# Mutating a nanobody against a ketosteroid isomerase homolog

The target is a ketosteroid isomerase homolog from Rheinheimera.

Target sequence: MTTKQVCQPAESPLWQGEFSEQDKHDIEQLRAGQAAAIVAGDASAYAELCSDDIQLLIPSKELVSGKTAFLQVEQALFRSASFTGFEKQPALVVRSGDLAYEVGVQQVQIKNQADAAGVYAARQKYTHIFRCTRQGWRFAVLMSNPNE

Starting nanobody, numbered sequentially along the chain: QVQLVESGGGSVQAGGSLRLSCAASGQTSSINIVGWFRQAPGKEREGVAALEIRFGITYYADSVKGRFTVSLDNAKNTVYLQMNSLKPEDTALYYCAASTAFFIRPSLPDDYDYWGQGTQVTVSA

Predicted structure:
Amino acid sequence: MTTKQVCQPAESPLWQGEFSEQDKHDIEQLRAGQAAAIVAGDASAYAELCSDDIQLLIPSKELVSGKTAFLQVEQALFRSASFTGFEKQPALVVRSGDLAYEVGVQQVQIKNQADAAGVYAARQKYTHIFRCTRQGWRFAVLMSNPNE
Amino acid sequence: QVQLVESGGGSVQAGGSLRLSCAASGQTSSINIVGWFRQAPGKEREGVAALEIRFGITYYADSVKGRFTVSLDNAKNTVYLQMNSLKPEDTALYYCAASTAFFIRPSLPDDYDYWGQGTQVTVSA
Repeated sequence: MTTKQVCQPAESPLWQGEFSEQDKHDIEQLRAGQAAAIVAGDASAYAELCSDDIQLLIPSKELVSGKTAFLQVEQALFRSASFTGFEKQPALVVRSGDLAYEVGVQQVQIKNQADAAGVYAARQKYTHIFRCTRQGWRFAVLMSNPNE
Repeated sequence: QVQLVESGGGSVQAGGSLRLSCAASGQTSSINIVGWFRQAPGKEREGVAALEIRFGITYYADSVKGRFTVSLDNAKNTVYLQMNSLKPEDTALYYCAASTAFFIRPSLPDDYDYWGQGTQVTVSA
């Protein structure tokens, strides 16, 4: 039974755990940097937002571990398609110690470079894990799957 | 290094349904796109449907949109083609195909790396 009602608008996303305002800002900047790198097709810029031990989890694929493998996979993807839009709607960000996780939905707009008629939109659910490092917050795990 | 085996073909009356299966074995983790093609006697092989696995993007030929659905069961390494509201012009040998490339021209056979042997679908008027 929910009796909620609150007249104040809810903050989106919901932040749980000990986030400073600087932490929130830095994670928001990571999210913006991710989108910019994807839209630019810049796998190197994307990898710079990740920890050295980044784990990329793609449906039906073996685990992609580390920046070298991440860069190779994302470079190949960006050579095959232009990502003309990328938008995240985080719902929840939870911090425990030097780790935080974010869950939400995201949309990508894709133009297939091999096929002029290939223009697609895809919706995904995601869980992305951040690690607080000496150089600041970084992506440590990127996991998403299509809604279908 | 990837083997594809189709099944589920057969004869059906117009308006009926069939589900084709394509069992994949071998180095299946290298596959990014799976597709279905068909070839009627005297005609060229044409693309019917395809699925790009990472983003869930689907392609359907105009002649089958709304009637056919491609899907994947990762646990069984099996691709399905659900064919509803079948018509006599759907009669053909149906092939499963797969590609290791991230994005391809989904209706073009030359862009696919692996092929099955085909399964016959016959739709009676």

All structures and binding outcomes here are computed predictions, not measurements.

Variant 1. Due to F102L and F103V, the predicted interaction is severely undermined, so the starting design remains the incumbent. In the binder's CDR3, Phe102 rests on the target's helical Ala76 and Leu77, while Phe103 reaches target Ala81, Ile110, Asn112 and Tyr120. Leu102 trades Leu77 for Ser80, and Val103 retains only Asn112. Smaller side chains probably cover this surface less well.

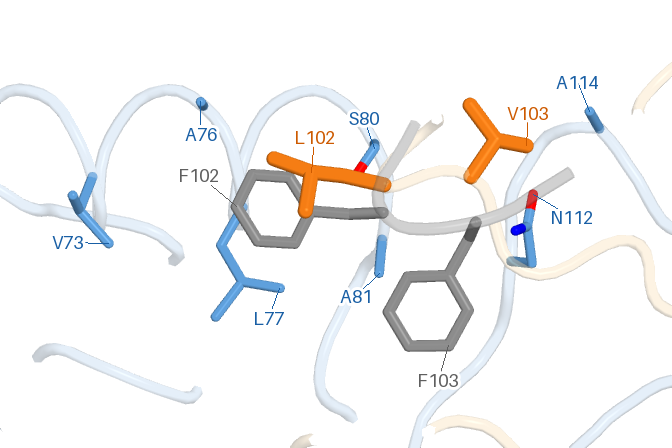
F102L and F103V near target Ala76, Leu77, Ala81 and Asn112, with old side chains gray, new ones orange and target residues blue. These views use one predicted model apiece and draw its polar contacts as dashes; the text counts only contacts that most of the models share.

Variant 2. The S30N, F103V variant shows far poorer predicted binding and is dropped. Binder position 30, in CDR1, only grazes target Lys61 as either residue. Val103 touches target Ser80, Ala81 and Asn112 but again misses Ile110 and Tyr120, which suggests that valine is too short.

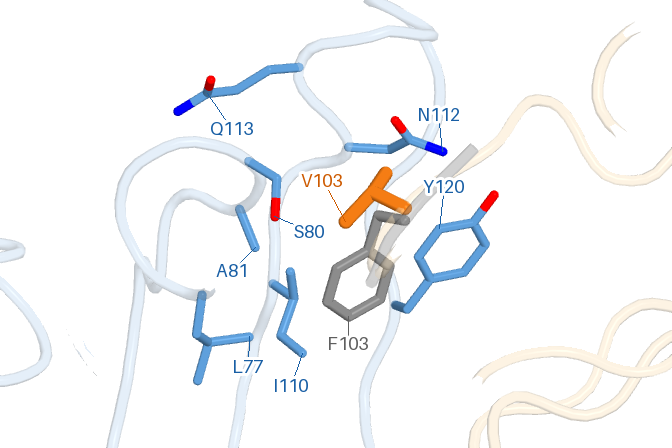
F103V with target Ser80, Ala81, Ile110, Asn112 and Tyr120.

Variant 3. Carrying F55H and G56Y, the binder is expected to attach much less firmly, and the incumbent stays. Phe55, in CDR2, lies against target Leu77, Phe83, Val108, Ile110 and Gln124, a largely hydrophobic patch. The more polar histidine loses Val108 and Gln124, and binder Phe103 loses target Tyr120. Tyr56 adds contact with target Pro146 and Glu148, but either mutation could be responsible for the decline.

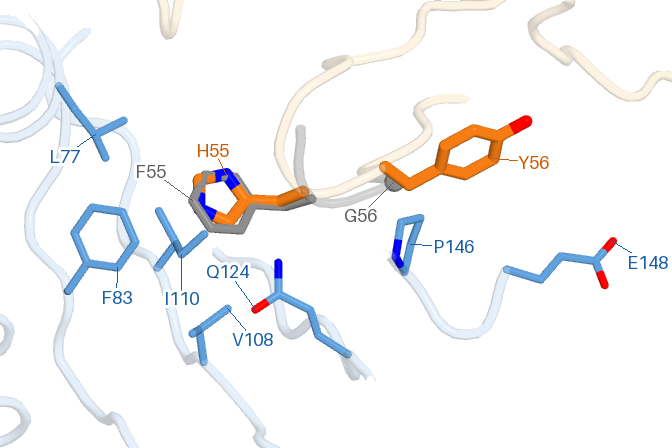
F55H and G56Y with target Leu77, Phe83, Val108, Pro146 and Glu148.

Variant 4. With F55G and F103K, the modelled binder holds the target far more loosely and is discarded. No reliable pose emerges, so the new contacts are unknown. Removing one aromatic ring and swapping another for a charged chain plausibly strips away much of the hydrophobic interface.

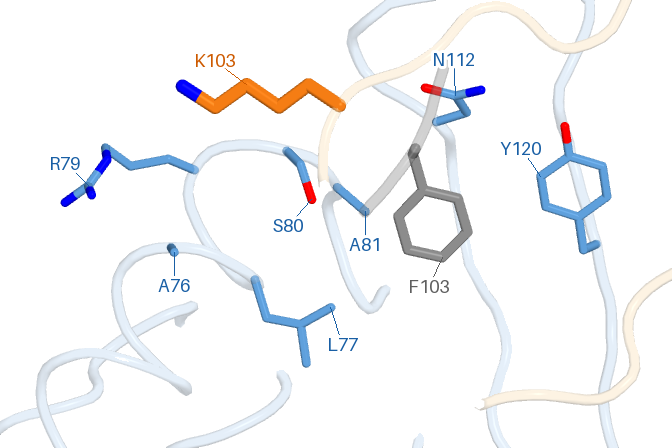
F103K, laid onto the incumbent's pose, near target Ser80, Ala81, Asn112 and Tyr120.

Variant 5. In this model, S29Y and F55L appear to leave the binder much worse at binding, and neither is kept. Tyr29 in CDR1 preserves serine's backbone hydrogen bond to target Lys61 and adds contact with Ser60 and Glu62. Leu55 retains only target Phe83 and Ile110, and binder Phe103 loses target Tyr120. Hydrophobicity alone may be insufficient at position 55.

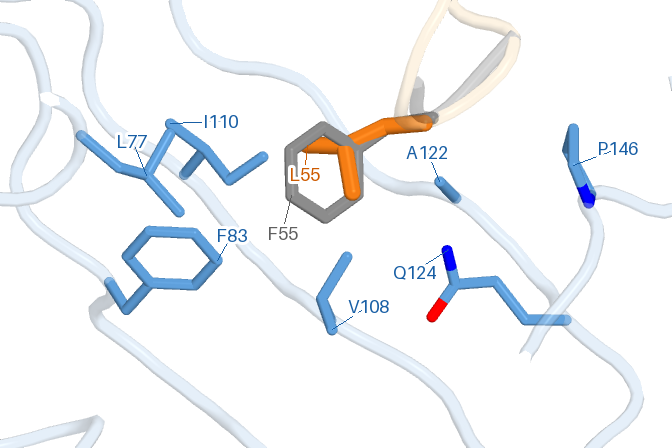
F55L with target Leu77, Phe83, Val108, Ile110 and Gln124.

Variant 6. Due to F55L and R105T, the computed interaction is greatly weakened, and the incumbent stands. Thr105 in CDR3 keeps arginine's contact with target Asp115 and adds a hydrogen bond to the backbone of Ala114. Leu55 repeats the losses of variant 5, making it the likelier cause despite its different partner.

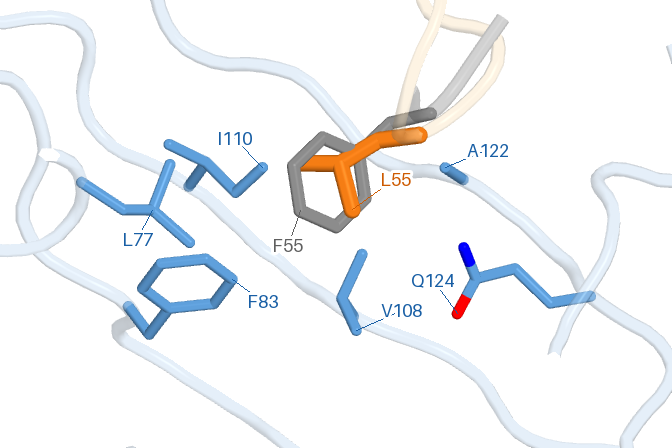
F55L among target Phe83, Val108, Ile110, Ala122 and Gln124.

Variant 7. The N32W, R105F variant shows poorer predicted binding and is set aside. In CDR1, Trp32 replaces asparagine's hydrogen bond to target Lys61 with packing against Ile58 and Lys61. Phe105 only brushes target Asn112 and Asp115, where arginine lay against Asp115. Bulky rings may be a poor match for these polar loop residues.

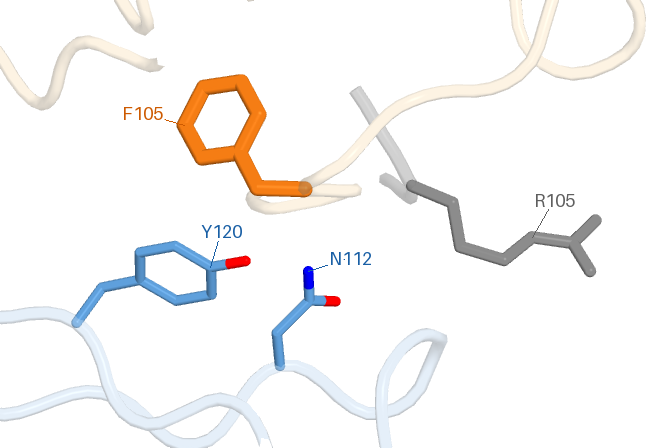
R105F near target Asn112 and Tyr120, with the old binder laid onto the new pose.

Variant 8. Carrying F103L and I104F, the binder is predicted to attach less firmly, so the incumbent remains. Leu103 gives up phenylalanine's contacts and touches only target Ser80. Phe104 reaches target Tyr120 but loses the backbone hydrogen bond that Ile104 makes to Asn112. Binder Pro106 also gains target Tyr120, while binder Phe55 loses target Ile110. CDR3 seems to settle differently, and a neighboring ring does not restore the original fit.

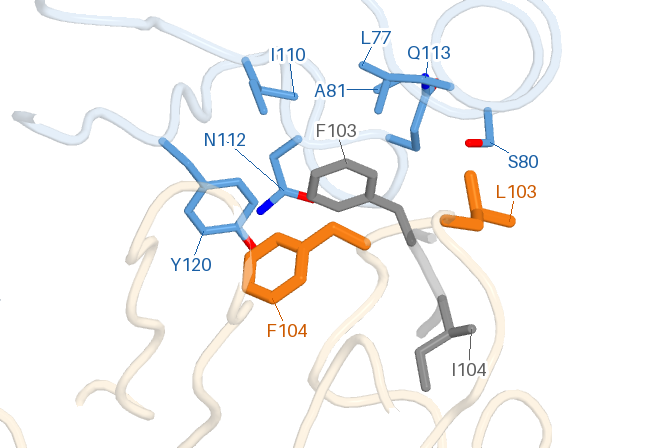
F103L and I104F with target Ser80, Ile110, Asn112 and Tyr120.

Variant 9. As for R54K and F102H, the predicted grip is far looser, and both are dropped. In the incumbent, CDR2's Arg54 lies against target Ile58 and forms a salt bridge with Glu74. The variant has no trustworthy pose, so contacts cannot explain the result. Lysine preserves the charge, while polar histidine might sit poorly against target Ala76 and Leu77.

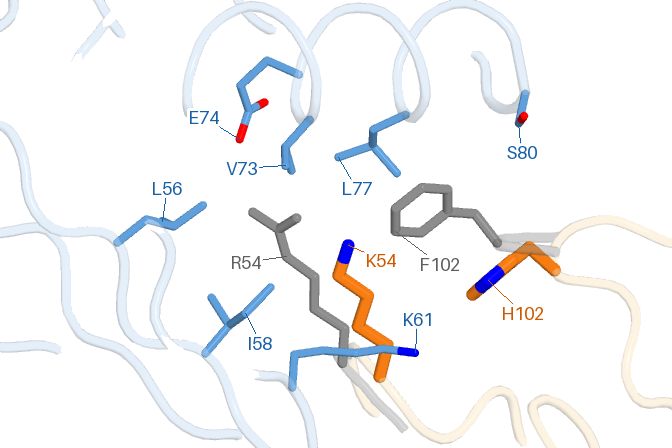
R54K and F102H with target Ile58, Val73, Glu74 and Leu77.

Variant 10. In this model, I104V and R105N appear to leave the binder better at binding, and this variant becomes the incumbent. Val104 preserves the backbone hydrogen bond to target Asn112, and Asn105 still meets target Asp115. These unchanged contacts do not explain the gain or assign it to either mutation, but they suggest that a positive charge is unnecessary beside Asp115.

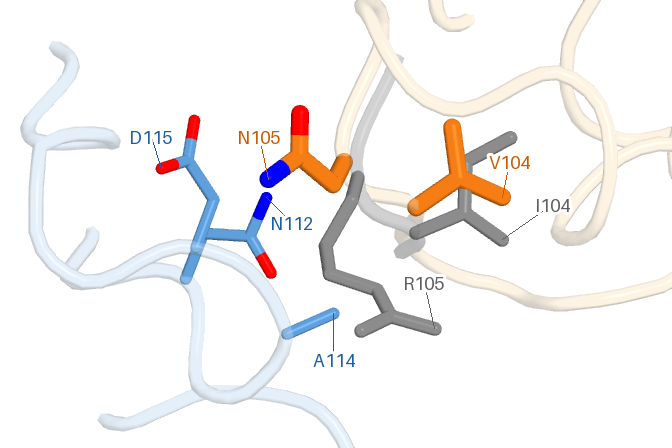
I104V and R105N with target Asn112, Ala114 and Asp115.

Variant 11. Due to F55I and I57F, the predicted interaction is heavily undermined, and variant 10 stays. Ile55 keeps target Phe83 and Val108 but loses Leu77 and Ile110, meeting Gln124 through a backbone hydrogen bond. In CDR2, Phe57 extends isoleucine's contact with target Tyr120 to Val108, Ile110, Ala121 and Ala122. Meanwhile, target Leu77 passes from binder Phe102 to Phe103, which loses Tyr120. The added ring apparently cannot substitute for one at position 55.

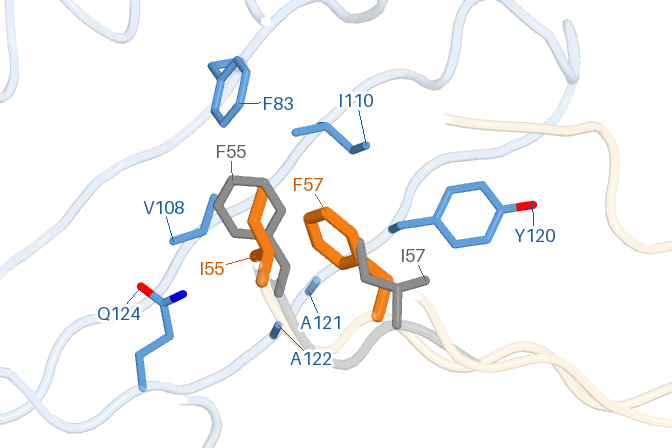
F55I and I57F with target Phe83, Val108, Ile110, Tyr120 and Gln124.

Variant 12. The F55S, G56T variant shows much poorer predicted binding and is not retained. Its pose is too uncertain to read contacts from. Small, polar serine would probably leave the target's hydrophobic patch uncovered, and threonine may restrict a backbone that glycine leaves flexible.

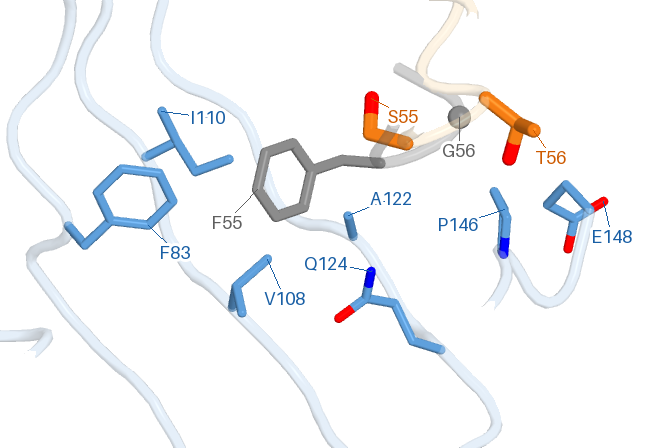
F55S and G56T, laid onto the incumbent's pose, near target Phe83, Val108, Ile110 and Pro146.

Variant 13. Carrying S29Y and N32Q, the binder is expected to attach less firmly, leaving the incumbent in place. Tyr29 lies against target Lys61 and Glu62 but lacks serine's backbone hydrogen bond to Lys61. The longer Gln32 loses asparagine's hydrogen bond and scarcely meets Lys61. Losing both bonds to this loop may outweigh the added packing, including binder Phe103's new contact with target Leu77.

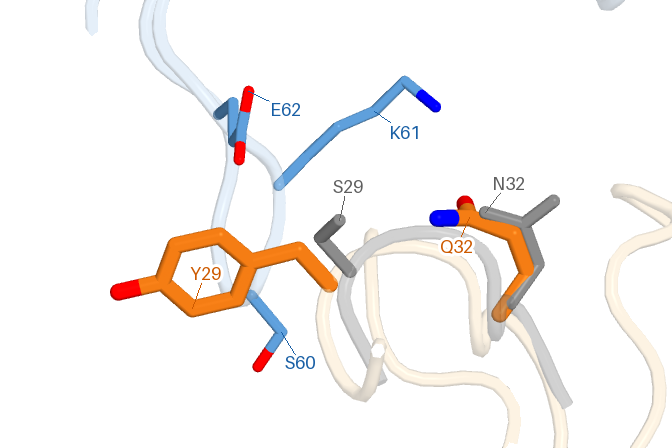
S29Y and N32Q with target Ser60, Lys61 and Glu62.

Variant 14. With I31Q and F103L, the modelled binder holds far more loosely, and neither mutation is kept. Gln31 in CDR1 makes a backbone hydrogen bond to target Lys61, which isoleucine only skims in the incumbent. Leu103 retains target Ala81, Asn112 and Tyr120 but loses Ser80 and Ile110. Every posed replacement of Phe103 so far misses Ile110, suggesting that the ring's reach matters.

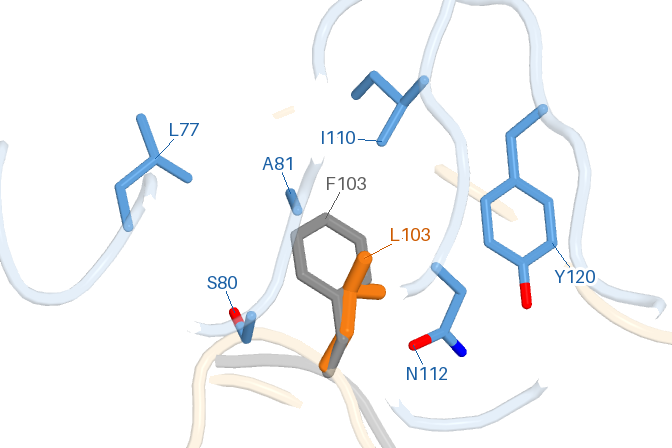
F103L with target Ser80, Ala81, Ile110, Asn112 and Tyr120.

Variant 15. In this model, S29E and R54M appear to leave the binder better at binding, giving a new incumbent. Met54 gives up the salt bridge to target Glu74 and lies against Ile58 and Lys61. Glu29 loses the backbone bond to target Lys61 and sits beside Glu62 despite their like charges. Binder Ile53 gains target Ser60, and binder Phe55 trades Leu77 for Ala122. Binder Asn32 moves its hydrogen bond from target Lys61 to Ser60, while framework Asn74 loses its bond to Ser60. Better nonpolar packing may offset these losses, but neither mutation is tested alone.

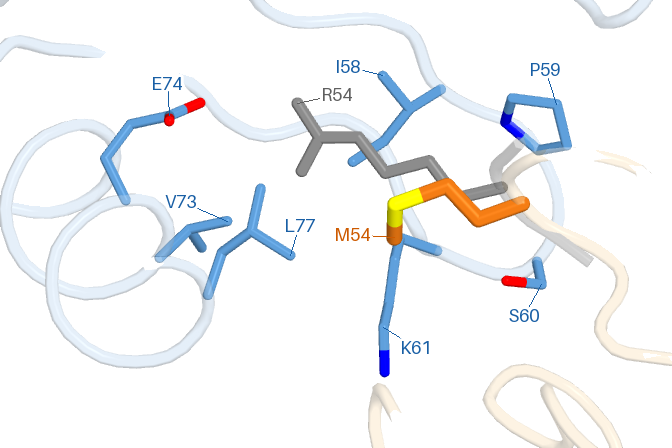
R54M with target Ile58, Ser60, Lys61 and Glu74.

The best design overall is variant 15, which carries S29E, R54M, I104V and R105N. It has a confidently modelled interface and is predicted to bind better than the starting nanobody.

Final sequence: QVQLVESGGGSVQAGGSLRLSCAASGQTESINIVGWFRQAPGKEREGVAALEIMFGITYYADSVKGRFTVSLDNAKNTVYLQMNSLKPEDTALYYCAASTAFFVNPSLPDDYDYWGQGTQVTVSA

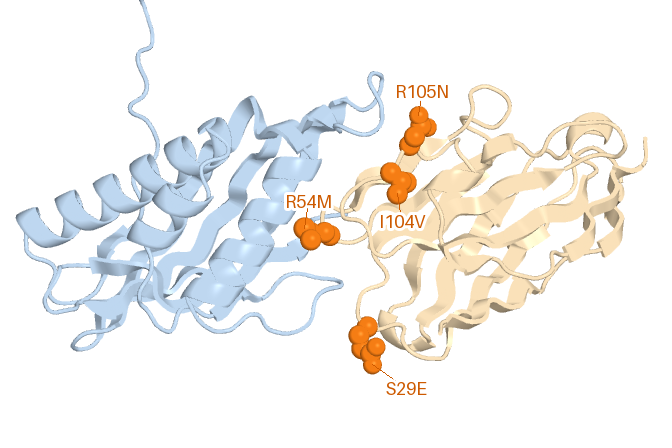
The whole final complex, with the target pale blue, the binder pale orange and side chains that differ from the start as orange spheres.

The predictions favor phenylalanine at binder positions 55 and 103. Phe55 covers the target's strand residues Phe83, Ile110, Ala122 and Gln124, while Phe103 spans Ser80, Ala81, Ile110, Asn112 and Tyr120. Every variant that swaps either for an aliphatic, polar or smaller residue fares worse, though always alongside another mutation. Phe102, against target Ala76 and Leu77, also looks worth keeping, on thinner evidence.

Around these rings, the predictions favor valine at binder position 104, with its backbone bonded to target Asn112, and neutral, polar asparagine at 105 beside target Asp115. Near the target loop from Ile58 to Glu62, they favor keeping binder Asn32 as a hydrogen-bonding partner and pairing Met54 with Glu29, so the salt bridge to target Glu74 appears dispensable. Avoid giving up the existing rings for extra contacts elsewhere: no variant that adds an aromatic residue at binder position 29, 32, 56, 57, 104 or 105 improves predicted binding.